Student: Here is the target, a WXG100 family type VII secretion target from Streptomyces: MGMNGADLARLRELASKFDGDANQLQGLITSLQTACNDSGGYWTGGKAQQFRAEWESLKPTFDRFVETLRDAGRAARTNADNIDHATN

And here is the starting nanobody: QVQLVESGGGLAKPGGSLRLSCVATGTIGSISLWGWYRQAPGKDRELVAEILREFLTNYADSVKGRFTISRDDAKNAVYLQMSDLKSEDTAVYYCNIILIRLDPDDPGISIYWGQGTRVTVSS

A model of the two together, with the target as the first chain:
Amino acid sequence: MGMNGADLARLRELASKFDGDANQLQGLITSLQTACNDSGGYWTGGKAQQFRAEWESLKPTFDRFVETLRDAGRAARTNADNIDHATN
Amino acid sequence: QVQLVESGGGLAKPGGSLRLSCVATGTIGSISLWGWYRQAPGKDRELVAEILREFLTNYADSVKGRFTISRDDAKNAVYLQMSDLKSEDTAVYYCNIILIRLDPDDPGISIYWGQGTRVTVSS
């Protein structure tokens, strides 16, 4: 059975959800990086250095996850566009 | 605070399958990164697979297509389905969880490890 307008709308909504999740995760990354950069008085010494080192080692993994979400959004939107063109 | 208990290791033949389980006790926040690592004799511990959310996974190149990581938040658990096992997969496998706090008064990252479960693949 072919995809109808409601099914295409759901697929495009899923694409938008992936983009939104990517924005939320990017926001988390930014907050953590800002905390590391602005680790003023209360973040001095060994605790601040440990947190910065731990976050620095994790950041590439989180950056990759943001890319994964954006890629998923693009793939879902491209699939919806292809199906839409094929049925019109 | 958080304790991790692995299970499911053991002896397998090449081409065989095992399923590792890791269950956490304690409160798990919404920002948690689960992982499976392994350490073979004479080698450094290496990442095998990690999962942040459904669809957000990474795998070591050596296990892609053969191993699958999954998580069950209702059971506070992570799993590693291992298929097409090879002798090179022989190692102690460790579960970990990384918890991230964004409390401005106490930001931090907490890392917890299990004690490991041994997997031996031999003919």
């Amino acid at each position: 059975m072919g995809m109808n307008g409601a099914d295409l709308a759901r697929l495009r909504e899923l694409a938008s959800k992936f983009d939104g999740d990517a924005n939320q995760l990017q926001g988390l990354i930014t907050s953590l990086q800002t905390a590391c950069n602005d680790s003023g008085g209360y973040w001095t010494g060994g605790k601040a250095q440990q947190f910065r080192a731990e976050w620095e080692s994790l950041k590439p993994t989180f950056d990759r996850f943001v890319e994964t979400l954006r890629d998923a959004g693009r793939a879902a939107r491209t699939n919806a566009d292809n199906i839409d063109h094929a049925t019109n | 605070q958080v304790q991790l208990v692995e299970s499911g290791g053991g002896l397998a033949k090449p081409g065989g399958s095992l399923r590792l389980s890791c269950v956490a006790t304690g409160t798990i926040g919404s920002i948690s990164l689960w992982g499976w690592y392994r350490q073979a004799p004479g080698k450094d511990r290496e990442l095998v697979a990690e999962i942040l959310r459904e669809f957000l996974t990474n795998y070591a190149d050596s296990v892609k297509g053969r191993f699958t990581i999954s998580r069950d938040d209702a059971k506070n658990a992570v799993y590693l389905q291992m298929s097409d096992l090879k002798s090179e997969d022989t190692a102690v496998y460790y579960c970990n969880i990384i918890l991230i706090r964004l409390d401005p008064d106490d930001p931090g990252i907490s890392i917890y490890w299990g004690q490991g479960t041994r997997v031996t693949v031999s003919s």

Where is the site?

Tutor: Mostly on helices. It includes the target's hydrophobic F18, L25, L28, L32, F51, W55, L58, F62, F65 and L69, polar residues such as D21, Q24, K47, E54, R64 and T68, and the loop residues Y42 and W43. Numbering is sequential along each chain, with no antibody scheme. However plausible they sound, the structures and binding effects here are computed, not measured.

Student: I'm tempted to drop the mutant with L56P, T57A and G108A. Would I miss a better binder?

Tutor: Yes, it is predicted to bind better, and it becomes the working design. The starting nanobody has no reliable placement on the target. Now P56 in CDR2 rests against the target's F18 and L69, while A57 grazes F65 and A108 in CDR3 grazes F51. Proline and alanine may steady loops that were too flexible, but no mutation can be credited separately.

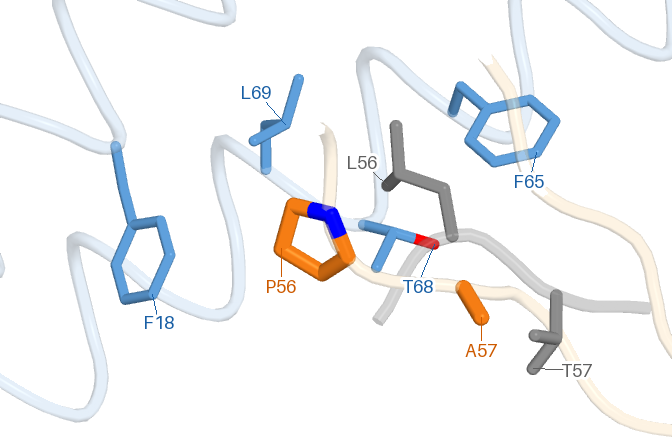
L56P and T57A beside the target's F18, F65, T68 and L69, with old side chains gray, new ones orange and target residues blue. Throughout, dashed lines are the polar contacts of just the one model drawn; the description keeps to bonds found in a majority of the models.

Student: Which direction does affinity move with L102I?

Tutor: Downward, in the prediction. This CDR3 leucine lies against the target's S31 and L32, whereas isoleucine meets L28 and L32. The new partner is more hydrophobic, so the contacts alone don't explain the decline. Branching nearer the backbone may fit less well.

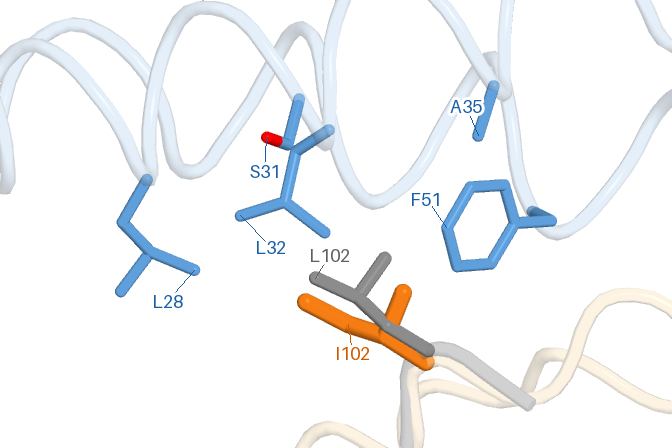
L102I with the target's L28, S31, L32, A35 and F51.

Student: Do R53P, P104T and I109Y together leave binding intact?

Tutor: No, predicted binding suffers badly, and no dependable pose remains. In the working design, R53 in CDR2 brushes the target's Q24 and P104 in CDR3 brushes Y42. I109, also in CDR3, nestles among the target's F51, E54, W55 and L58. Tyrosine could crowd that patch, though moving prolines could also distort both loops.

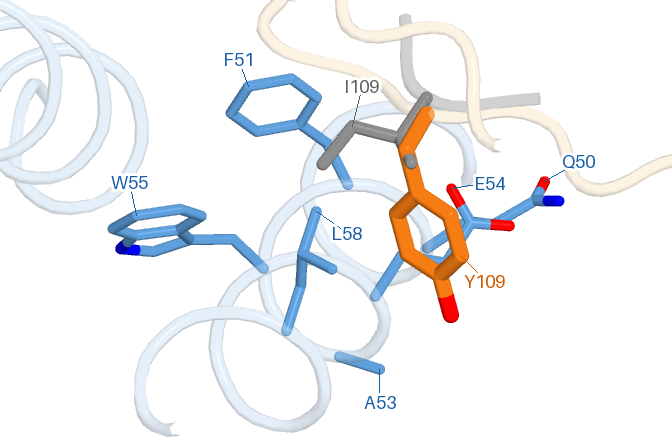
I109Y laid onto the working design's pose, near the target's F51, E54, W55 and L58.

Student: Up, down or flat: how does I109L alone affect binding?

Tutor: Sharply down, by prediction. Isoleucine's fit against the target's F51, E54, W55 and L58 gives way to an uncertain placement of the whole nanobody. Leucine has the same size and similar hydrophobicity, so I infer that this position depends on isoleucine's particular shape.

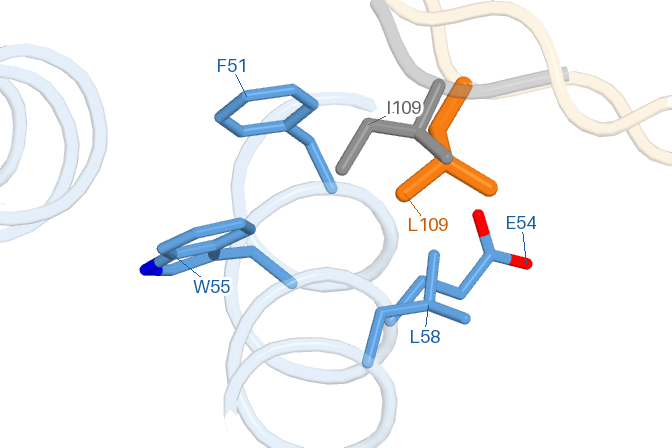
I109L among the target's F51, E54, W55 and L58.

Student: Do A57V, L102W and I109P make the binder stickier?

Tutor: No, it is modelled as far less sticky, with no settled pose. Previously A57 skimmed the target's F65, L102 met S31 and L32, and I109 filled its patch. Tryptophan adds considerable bulk, and proline restricts the backbone while removing a hydrogen-bond donor. Either could disrupt CDR3, and valine isn't cleared either.

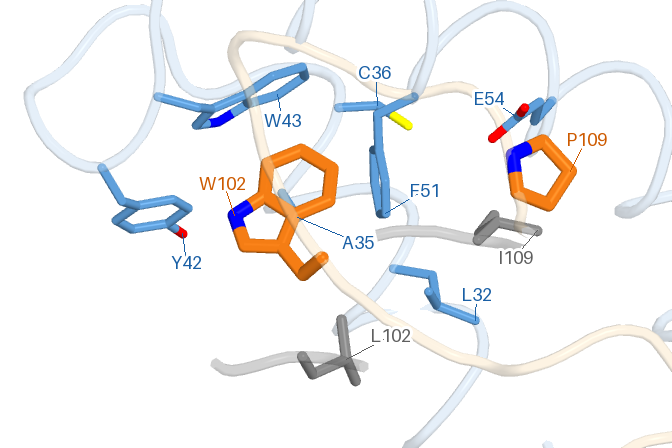
I109P and L102W laid onto the working design's pose, near the target's L32, Y42, W43, F51 and E54.

Student: Would dropping the binder's E54I from the panel cost me a better design?

Tutor: No, predicted binding falls steeply. This CDR2 glutamate sits near the target's D21, so removing its negative charge might seem helpful. Yet with isoleucine the model finds no convincing pose. The old contact doesn't explain that; perhaps the loop needs a polar residue here.

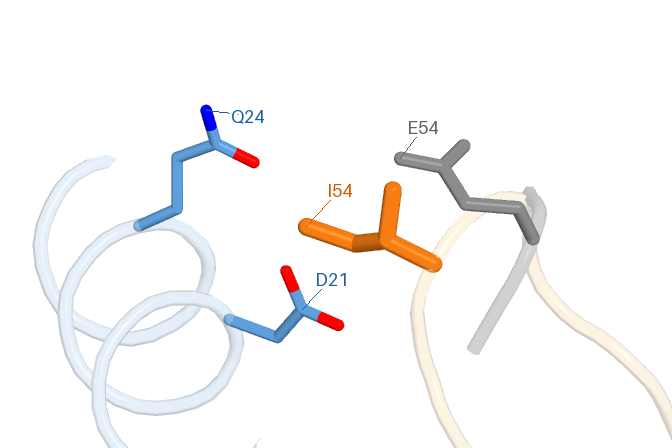
The binder's E54I laid onto the working design's pose, beside the target's D21 and Q24.

Student: Which way does affinity go with E54N and F55Y?

Tutor: Computed affinity goes down. Asparagine removes the like-charge pairing with the target's D21 and just reaches K17. Next door in CDR2, tyrosine keeps phenylalanine's contacts with the target's D21, L25 and L69. Its hydroxyl may be awkward beside those leucines, but the contacts don't identify a culprit.

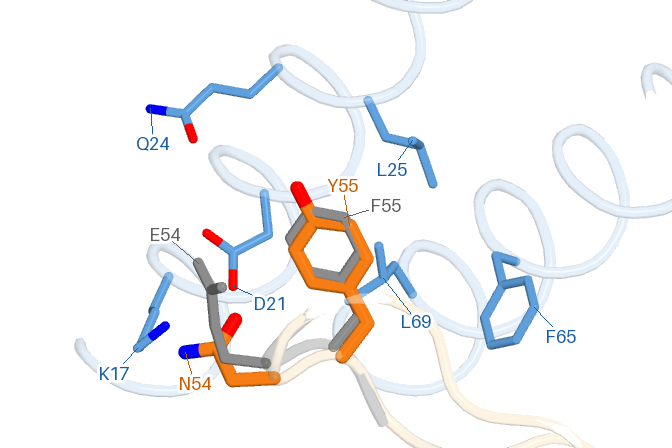
F55Y and E54N with the target's K17, D21, L25 and L69.

Student: Does binding survive L52F with I109F?

Tutor: No, it is predicted to be severely impaired, and the pose becomes unreliable. L52 in CDR2 normally fits against the target's L25, F62 and F65, and I109 against the patch around F51 and W55. Both spots already contain aromatic rings and may lack room for another.

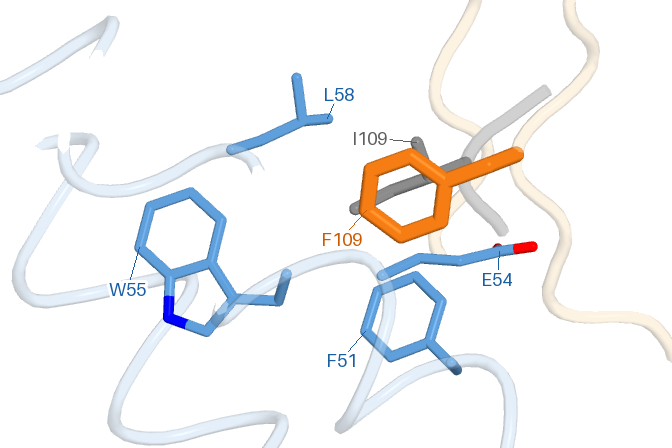
I109F beside the target's F51, E54, W55 and L58.

Student: Up, down or flat for L52I with I109D?

Tutor: Far down in the model, with no trustworthy pose. Aspartate would put a negative charge beside the target's E54 and against hydrophobic F51, W55 and L58, a likely penalty. Isoleucine might also disturb L52's fit with the target's L25, F62 and F65, but this pair can't tell us.

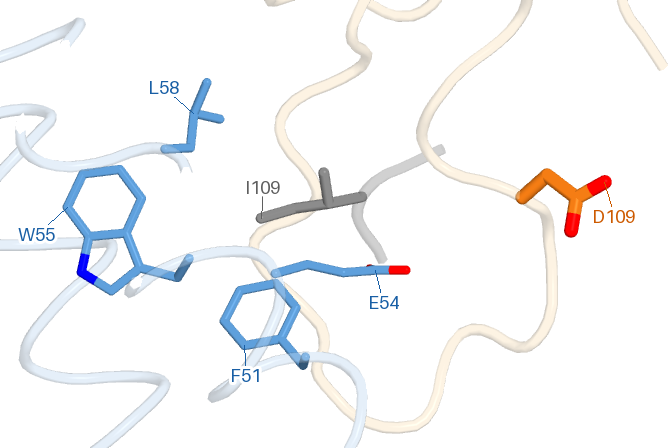
I109D laid onto the working design's pose, facing the target's F51, E54, W55 and L58.

Student: Is a mutant with L33F, L52P and A108E any stickier?

Tutor: No, it is expected to be much less sticky, and its position is unresolved. L33 in CDR1 and L52 both lean on the target's F65, so enlarging one and shortening the other could spoil their shared fit. Glutamate also brings charge to where A108 grazed the target's F51.

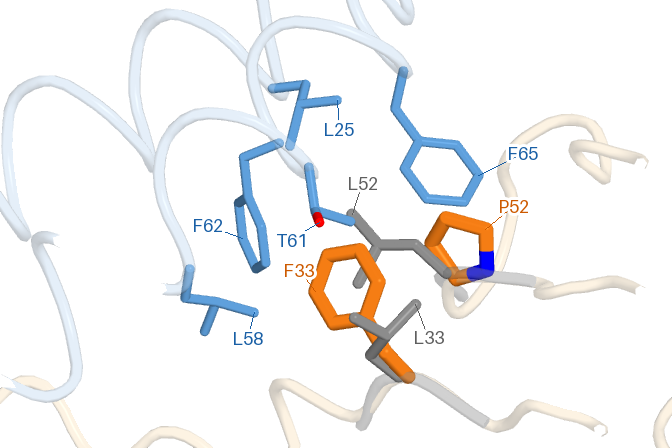
L33F and L52P laid onto the working design's pose, near the target's L25, F62 and F65.

Student: Would I miss an improvement by skipping the combination of E54D, P56L and L102I?

Tutor: No, predicted binding declines. D54 is clear of the target's D21 but finds no steady partner. Restoring L56 trades the target's F18 for F65 and T68, keeping L69, and I102 meets L28 instead of S31 and L32. The binder's F55 leaves D21 and L25 for F18, its N58 loses a hydrogen bond to T68, and its P107 gains A35. CDR2 seems to shift, although L102I was already unfavorable alone.

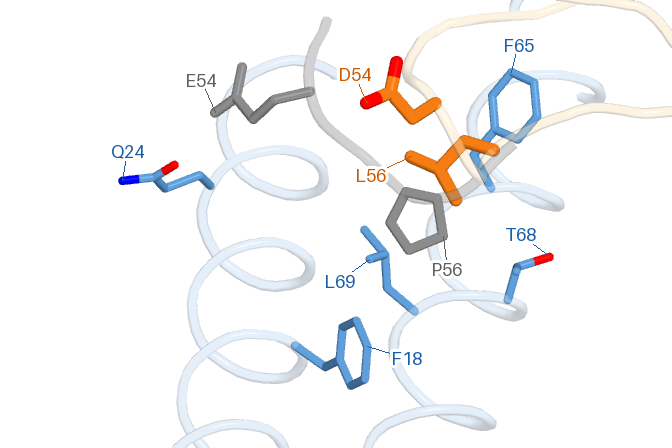
P56L and E54D with the target's F18, Q24, F65, T68 and L69.

Student: Where does affinity move with E54D and I111R?

Tutor: Upward, by prediction, so both join the working design. The shorter D54 forms a salt bridge with the target's K17, though it remains near D21. Position 111 in CDR3 has no lasting contact here as either isoleucine or arginine. The bridge may help, but neither mutation is tested alone.

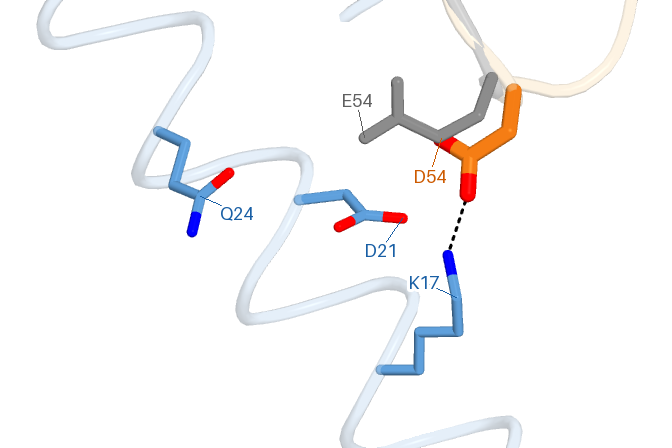
The binder's E54D with the target's K17, D21 and Q24.

Student: Does R53M leave binding intact?

Tutor: Yes, predicted binding improves, and the working design takes it on. R53, by now hydrogen-bonded to the target's Q24, becomes a methionine lightly touching Q24 and L28. The binder's D54 loses both its K17 bridge and its closeness to D21, and its I100 loses contact with L58. An uncharged chain may suit the edge of this hydrophobic surface, but the contacts don't clearly account for the gain.

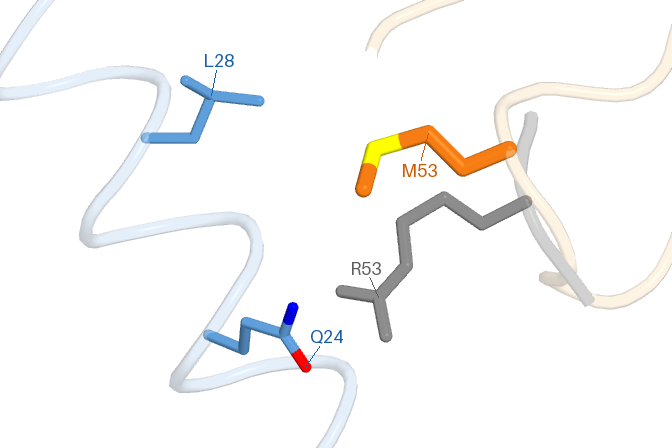
R53M beside the target's Q24 and L28.

Student: Up, down or flat with L33G and P56E?

Tutor: Steeply down in the prediction, leaving no credible pose. Glycine removes the side chain that met the target's F65. Glutamate replaces the proline lying on F18 and L69 with a flexible, charged chain. Both plausibly weaken hydrophobic packing.

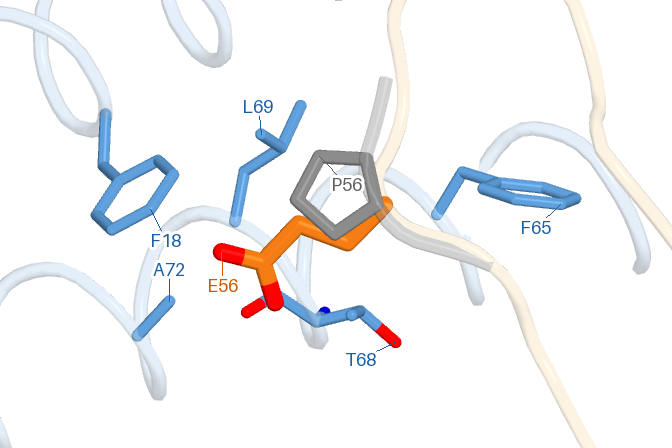
P56E laid onto the working design's pose, near the target's F18, F65, T68 and L69.

Student: Do P107L and A108L make it stickier?

Tutor: No, it is modelled as about equally sticky, so the working design stays. At 107 in CDR3, leucine keeps proline's contacts with the target's W43 and F51 and exchanges Y42 for A35. L108, like alanine, only skims F51, and the binder's D106 loses its salt bridge to K47. The loop tip seems to accept extra hydrophobic bulk without profiting from it.

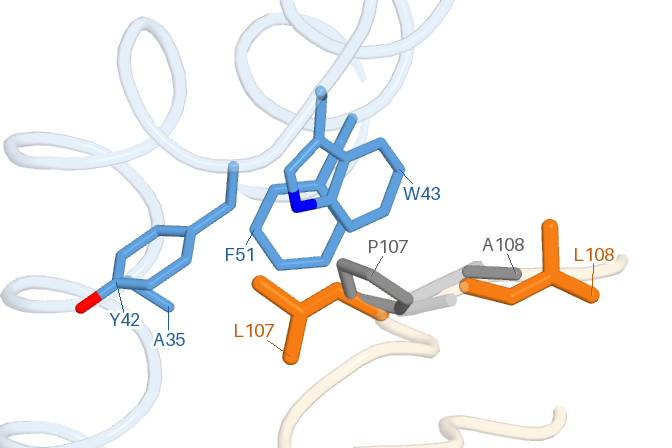
P107L and A108L with the target's A35, Y42, W43 and F51.

Student: Suppose I drop the mutant with I31V, F55Y and I109T. Do I lose a better binder?

Tutor: No, it is predicted to bind far worse. In CDR1, I31 rests on the target's L28, whereas valine only brushes F62. Y55 again keeps D21, L25 and L69. T109 retains the target's F51 and E54 but loses W55 and L58, and the binder's D106 bridge to K47 disappears. Threonine branches like isoleucine but may be too short and polar, though the other mutations could contribute.

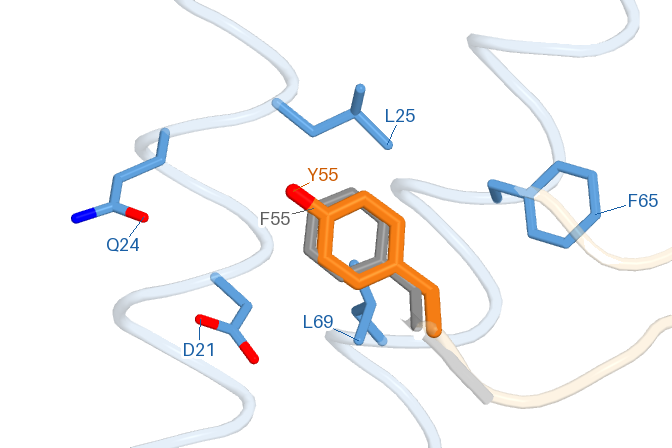
F55Y beside the target's D21, Q24, L25, F65 and L69.

Student: Which direction does affinity take with I98R and L102A?

Tutor: Strongly downward, as computed, with no stable placement. These CDR3 residues cover the target's L58 and L32, respectively. Arginine would press a charge against one leucine, and alanine would probably fall short of the other.

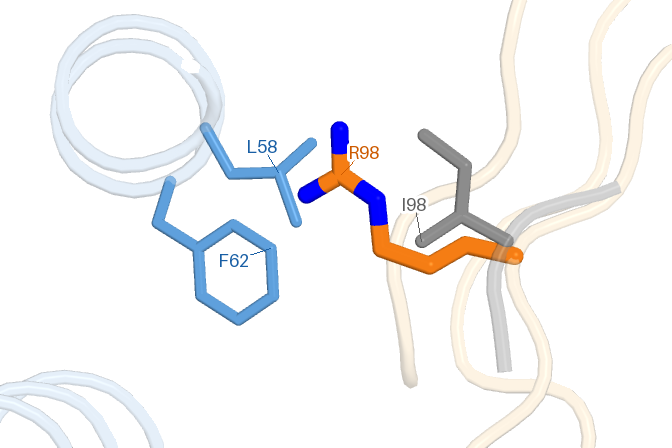
I98R laid onto the working design's pose, near the target's L58 and F62.

Student: So which design comes out best overall?

Tutor: The one carrying R53M, E54D, L56P, T57A, G108A and I111R: QVQLVESGGGLAKPGGSLRLSCVATGTIGSISLWGWYRQAPGKDRELVAEILMDFPANYADSVKGRFTISRDDAKNAVYLQMSDLKSEDTAVYYCNIILIRLDPDDPAISRYWGQGTRVTVSS

It is predicted to bind far better than the start, with a confidently modelled interface.

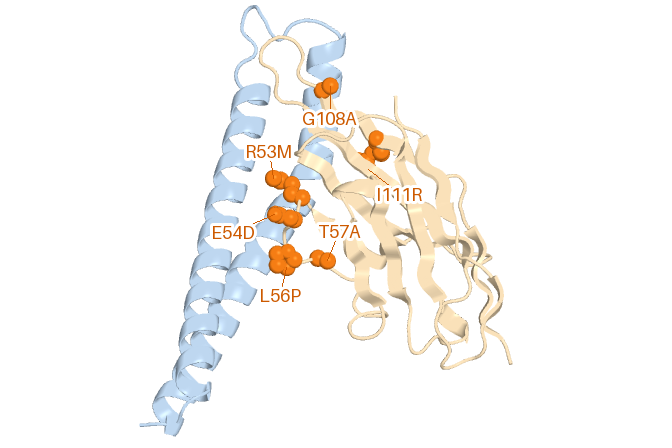
The final complex, with the target pale blue, the binder pale orange and side chains that differ from the start as orange spheres.

Student: What does this target want from a binder?

Tutor: The predictions favor closely fitted hydrophobic side chains. In CDR1 and CDR2, the binder's I31 covers the target's L28, L33 and L52 share F65, F55 lies on L25 and L69, and P56 meets F18 and L69. In CDR3, I98, I100 and L102 cover the target's L58, F62 and L32, while P107 meets Y42, W43 and F51. The clearest preference is for isoleucine at 109, where even leucine is heavily penalized.

Polar contacts complete the final model. The binder's E50, D106 and R111 form salt bridges with the target's R64, K47 and E54, respectively, while N58 and the backbone of P104 hydrogen-bond to T68 and Y42.

The predictions also favor methionine over arginine at the binder's 53, and a polar residue over isoleucine at 54. They argue against swapping leucine and isoleucine at 102 or 109. With less certainty, since those mutations come in groups, they discourage adding charge, adding rings or shrinking side chains at 33, 52, 98, 102 and 109.